The target was the RNA-polymerase II-associated protein 3-like C-terminal domain-containing protein from Peronosporaceae, possibly a single domain of it.

Target sequence: MRGDSGQQKRLLGLRADYLRMIDPHNVGTIFKTAIESDVLCEIFHVFRHALLSPVASGTSEGEGDVTFVREFASELTKVPRFNMTVMFLSASEKEDMAWVIEHLRLLKDGDEVETRAVADLKKLYELP

Starting nanobody, numbered sequentially rather than by an antibody scheme: EVQLVESGGGLVQAGGSLRLSCVASGITITNRLMAWYRQPPGNERDWVATIRRSSTLYADSVKGRFTVSRDNAKNTLYLQMNSLEPEDTATYYCWDYKTNIWGQGTLVTVSS

All structures and binding outcomes described here were computed, and none was measured in an assay.

## Variant 1: position 50

Carrying T to S at position 50 in CDR2, the binder improved on the starting design in predicted binding. Like threonine, serine packed against the target's helical H103 and hydrogen-bonded to it. Binder L33 gained packing with target H103 and L106, and binder S55 with L106, so losing the methyl group may have let these neighbours settle closer. This variant became the working design.

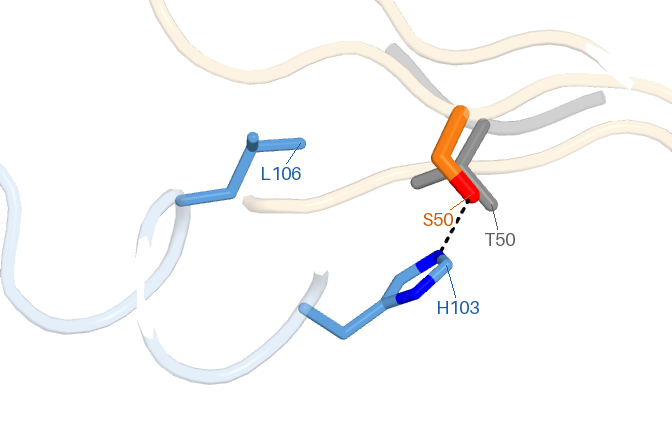
T to S at position 50 near target H103 and L106, with the old side chain gray, the new one orange and target residues blue. Dashes in these pictures mark polar contacts in a single prediction; a bond that most other predictions lack is treated as absent in the text.

## Variant 2: positions 53 and 97

Following R to Y at position 53 in CDR2 and Y to N at position 97 in CDR3, the binder was predicted to bind much more weakly. No reliable pose emerged. R53 had hydrogen-bonded to the backbone of target D109, while Y97 had packed against target L52, V66 and L107 and bonded to the G62 backbone. Either loss could have been responsible.

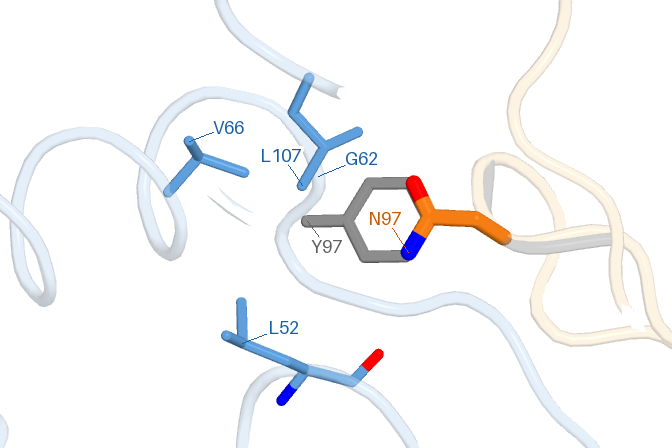
Y to N at position 97, overlaid on the earlier pose, near target L52, G62, V66 and L107.

## Variant 3: positions 95 and 97

With W to L at position 95 and Y to F at position 97, both in CDR3, the modelled grip was far worse. The binder could not be placed with confidence. Leucine offered less surface than the tryptophan that had rested against target S53, and phenylalanine lacked the hydroxyl available to bond with target G62. The two effects could not be separated.

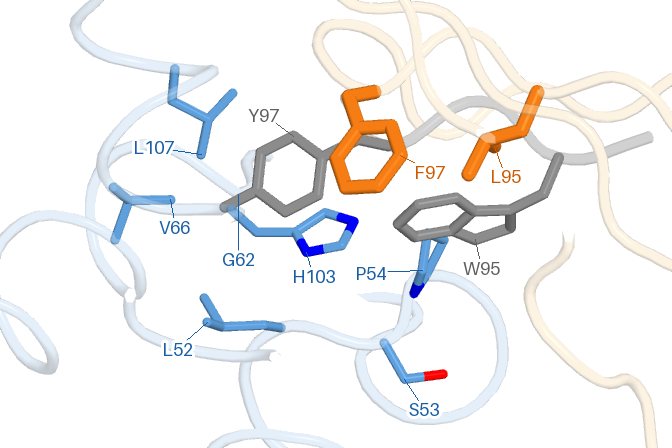
W to L at position 95 and Y to F at position 97, near target L52, S53, G62 and L107.

## Variant 4: position 97

Carrying Y to I at position 97, the binder was expected to attach more firmly. Isoleucine kept the packing on target L107 but gave up tyrosine's contacts with L52, V66 and G62, while binder R52 gained a hydrogen bond to the L107 backbone. A smaller hydrophobic side chain may have seated the binder better against that helix. This variant became the working design.

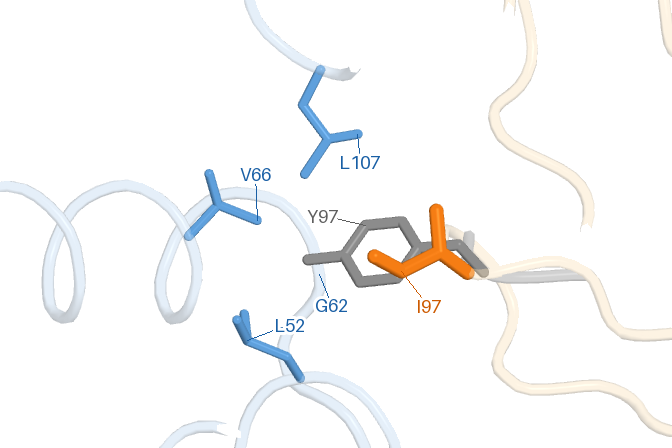
Y to I at position 97, near target L52, G62, V66 and L107.

## Variant 5: position 50

Carrying S to T at position 50, the binder was severely impaired in predicted binding. The restored methyl group may have crowded the contact with target H103, and no dependable pose was found. Threonine had been accommodated in the starting design, however, so the contacts did not explain the size of the loss.

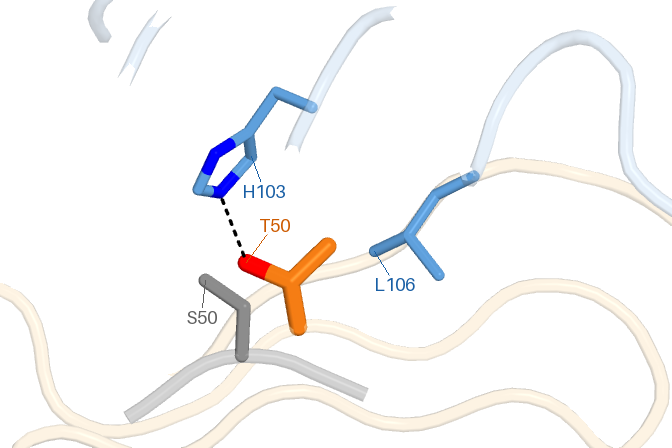
S to T at position 50, near target H103 and L106.

## Variant 6: positions 50 and 100

Following S to F at position 50 and N to G at position 100 in CDR3, computed binding was much weaker. The pose became uncertain. Phenylalanine replaced the small hydroxyl-bearing partner of target H103 with a bulky ring. Glycine removed an asparagine that had packed on P54 in a target loop and hydrogen-bonded to the backbone at P54, A56 and G58. Either substitution could have done the damage.

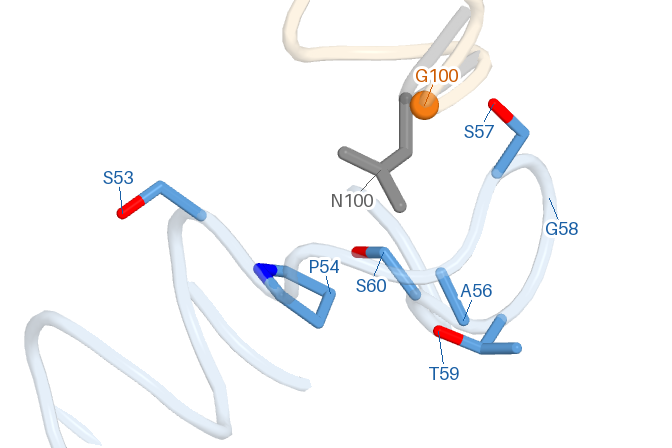
N to G at position 100, overlaid on the earlier pose, near target P54, A56 and G58.

## Variant 7: position 100

With N to Y at position 100, the binder was predicted to grip the target far worse. Tyrosine bonded to the backbone of target L51 in place of asparagine's loop contacts. The pose shifted, and binder W95 lost its packing on target S53. The compact amide apparently suited the loop's exposed backbone better than a long aromatic side chain.

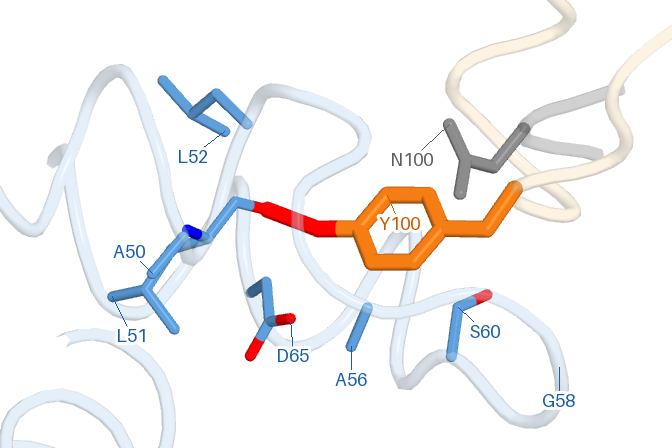
N to Y at position 100, near target L51, A56 and G58.

## Variant 8: positions 97 and 98

Carrying I to R at position 97 and K to E at position 98 in CDR3, the binder was expected to attach more firmly. Arginine kept the packing on target L107 and added a hydrogen bond to the backbone of target L52, as suits a long aliphatic stem with a polar tip. K98 had only grazed target G62, and E98 made no lasting contact. Binder R52 lost its bond to the L107 backbone. The gain could not be assigned to either substitution alone, and both entered the working design.

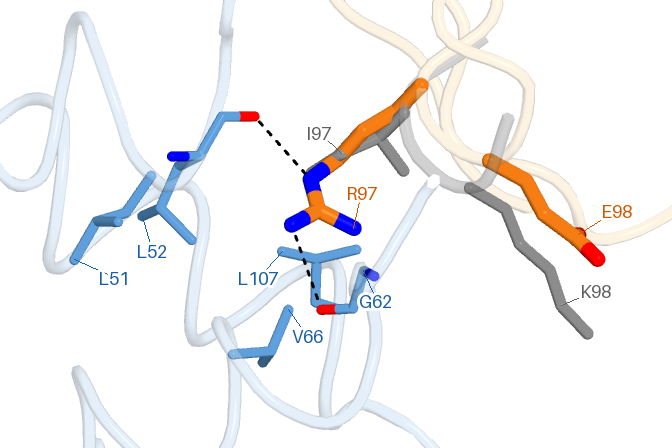
I to R at position 97 and K to E at position 98, near target L52, G62 and L107.

## Variant 9: positions 33 and 52

Carrying L to V at position 33 in CDR1 and R to Y at position 52 in CDR2, the binder was greatly impaired in predicted binding. No credible pose remained. L33 had packed on target H103, L106 and L107, while binder R52 had packed on both leucines and bonded to the L106 and D109 backbones. Valine's shorter reach, tyrosine's rigid ring or both may have spoiled the fit.

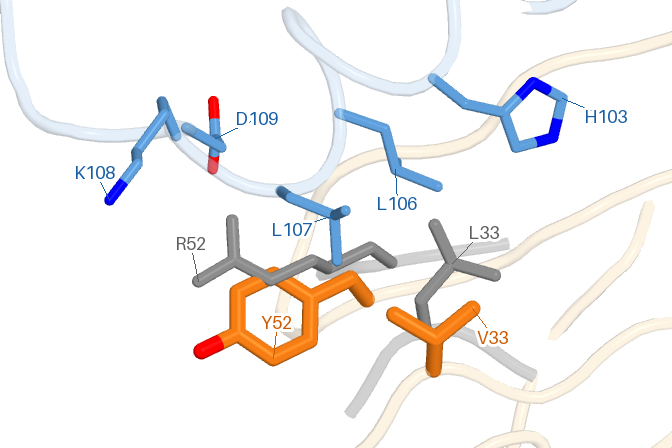
L to V at position 33 and R to Y at position 52, near target H103, L106, L107 and D109.

## Variant 10: position 33

Following L to I at position 33, the binder was predicted to bind much more weakly. It could not be positioned reliably. Isoleucine matches leucine in size and hydrophobicity but branches nearer the backbone, as valine does. The patch formed by target H103, L106 and L107 therefore seemed to depend on leucine's shape.

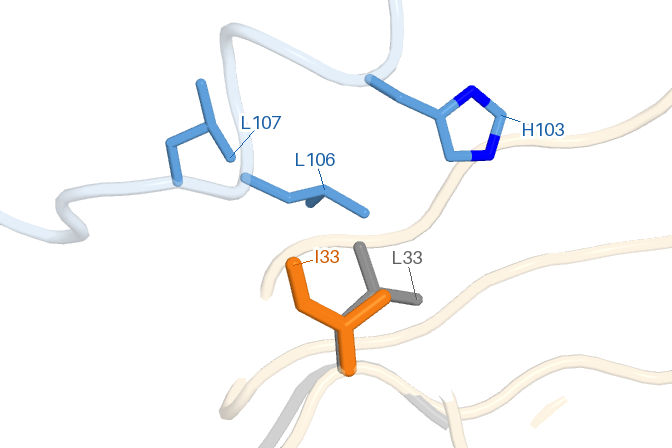
L to I at position 33, near target H103, L106 and L107.

## Variant 11: positions 57 and 98

With L to Y at position 57 in CDR2 and E to N at position 98, the modelled grip was far worse. No trustworthy pose was obtained. Binder L57 had lain against target E102, H103 and L106, where tyrosine may have been too large. E98 had no steady contact to lose, but an effect of removing its charge could not be excluded.

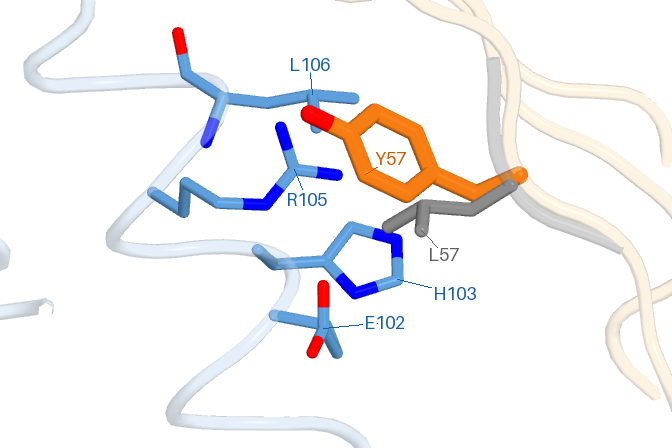
L to Y at position 57, overlaid on the earlier pose, near target E102, H103 and L106.

## Variant 12: position 97

Carrying R to Y at position 97, the binder was expected to attach much less firmly. Tyrosine packed on target L52 and L107 and bonded to the G62 backbone instead of that of L52. Elsewhere, binder L33 and S55 lost their packing on target L106, and binder R52 lost its bond to target D109. The ring appeared to make local contacts at the expense of CDR1 and CDR2.

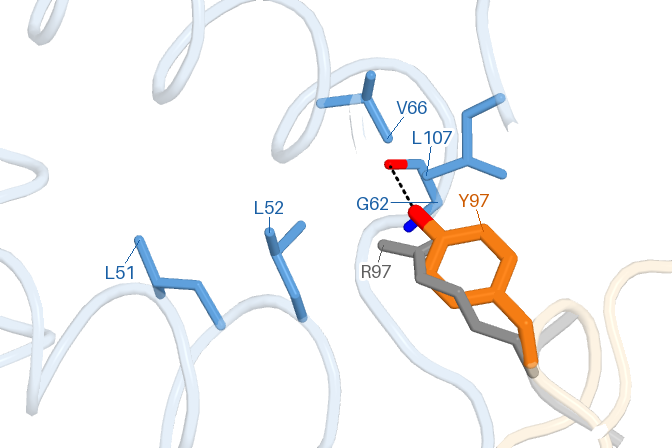
R to Y at position 97, near target L52, G62 and L107.

## Variant 13: positions 97 and 100

Carrying R to Y at position 97 and N to Y at position 100, the binder was markedly impaired in predicted binding. Y97 packed on target L52, V66 and L107 without arginine's backbone bond, and Y100 contacted target S60 and G62 instead of P54. Binder Y37, W95 and W102 gained packing on P54. However, binder R52 lost its packing on target L107, W95 left target S53, and W102 lost its bond to the target V55 backbone. Each substitution had also been unfavorable alone, and the new contacts evidently did not compensate.

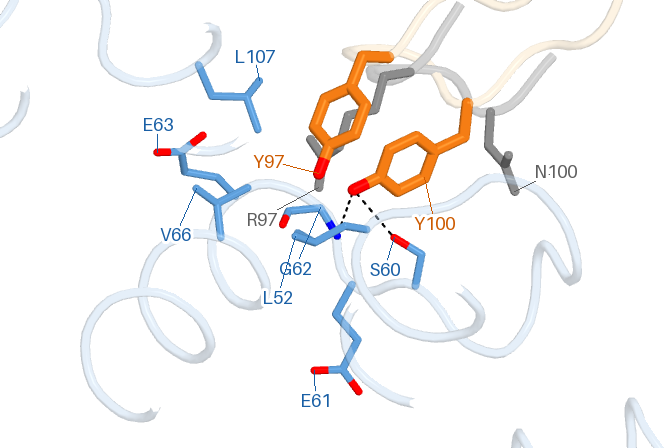
R to Y at position 97 and N to Y at position 100, near target L52, S60, G62 and L107.

## Variant 14: position 50

Following S to F at position 50, computed binding was much weaker. No pose could be assigned with confidence. Phenylalanine could not supply serine's side-chain hydrogen bond to target H103. Since threonine, which could, had also fared worse than serine, limited space was the likelier common cause.

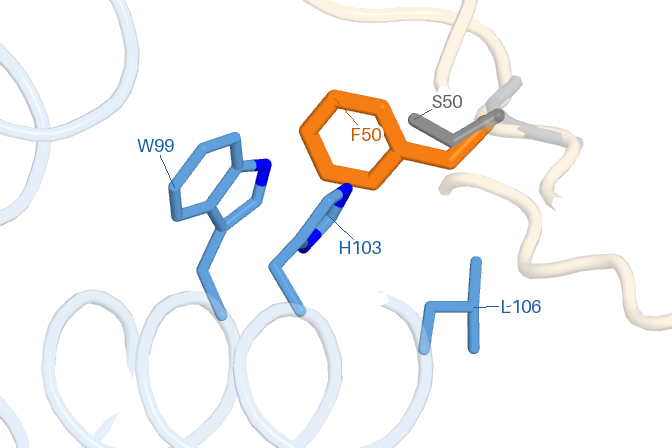
S to F at position 50, overlaid on the earlier pose, near target W99, H103 and L106.

## Variant 15: position 52

With R to G at position 52, the predicted grip was about the same. Glycine only brushed target L106 and D109, where arginine had bonded to the backbone. Binder S55 lost its packing on L106, and R97 its packing on target L107. Binder R53 and S54, however, gained backbone hydrogen bonds with D109, and R53 packed against it, which may have offset the losses. The working design kept arginine.

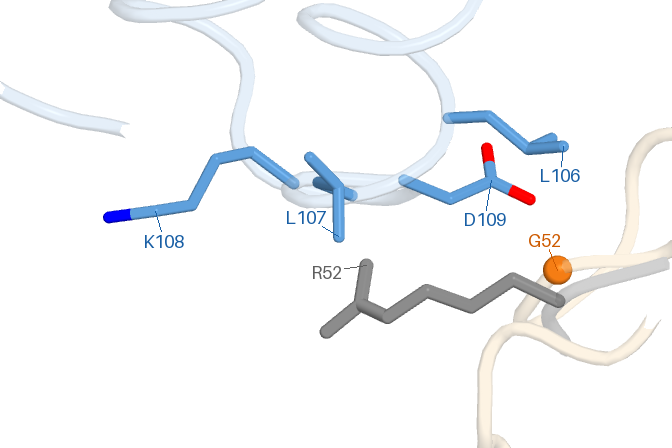
R to G at position 52, near target L106, L107 and D109.

## Variant 16: position 97

Carrying R to K at position 97, the binder was expected to attach far less firmly. Lysine kept neither the bond to target L52 nor the packing on L107, and the pose shifted. Positive charge alone was apparently insufficient. Since uncharged isoleucine had served earlier, the fit against L107 probably mattered as well.

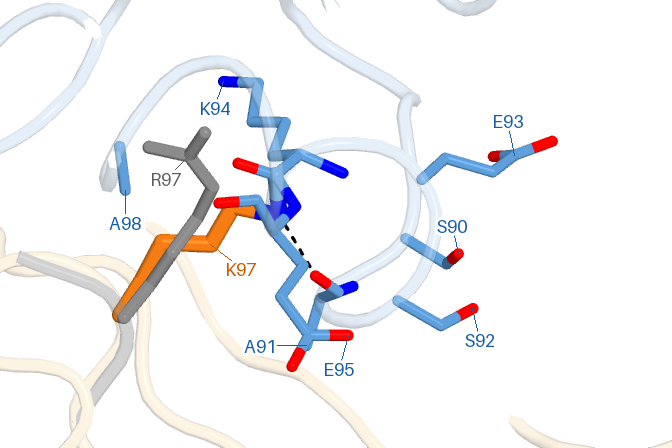
R to K at position 97, with the old binder overlaid on the new pose, near target S90 to E95 and A98.

## Final design

The best design was variant 8, which differed from the start by T to S at position 50, Y to R at position 97 and K to E at position 98. Its predicted binding was far better than that of the starting nanobody, and its interface was modelled with confidence.

Final sequence: EVQLVESGGGLVQAGGSLRLSCVASGITITNRLMAWYRQPPGNERDWVASIRRSSTLYADSVKGRFTVSRDNAKNTLYLQMNSLEPEDTATYYCWDRETNIWGQGTLVTVSS

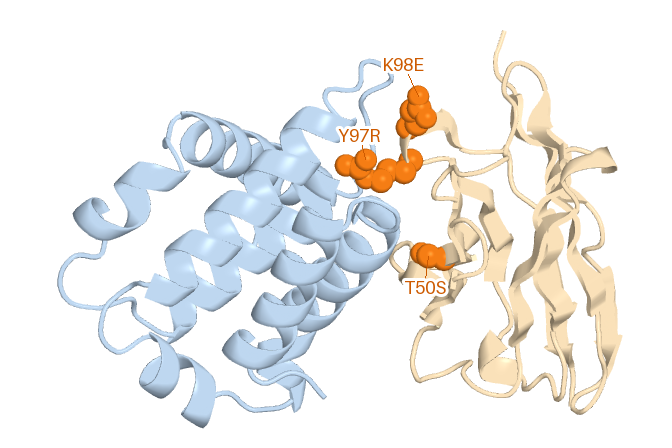
The final complex, with the target pale blue, the binder pale orange and the side chains that differ from the start as orange spheres.

## What the predictions favored

The predictions favored a close fit against the target helix bearing H103, L106 and L107. This called for leucine at binder position 33 and a small hydroxyl-bearing serine at 50. Binder L57 and framework W47 also packed on this helix, although neither was tested alone. CDR2 contacted target D109 with either arginine or glycine at position 52, so that arginine appeared dispensable.

In CDR3, the favored residue at 97 was arginine, which packed on target L107 and bonded to the L52 backbone. Isoleucine also outperformed tyrosine there. Asparagine was preferred at 100 for the target loop around P54, flanked by binder W95 against target S53 and W102 at target V55. E98 was retained without an established role of its own.

The predictions disfavored isoleucine at 33, anything tried that was larger than serine at 50, tyrosine or lysine at 97, and tyrosine at 100. No variant that introduced an aromatic ring improved predicted binding, and even chemically conservative substitutions could be costly when they altered side-chain shape.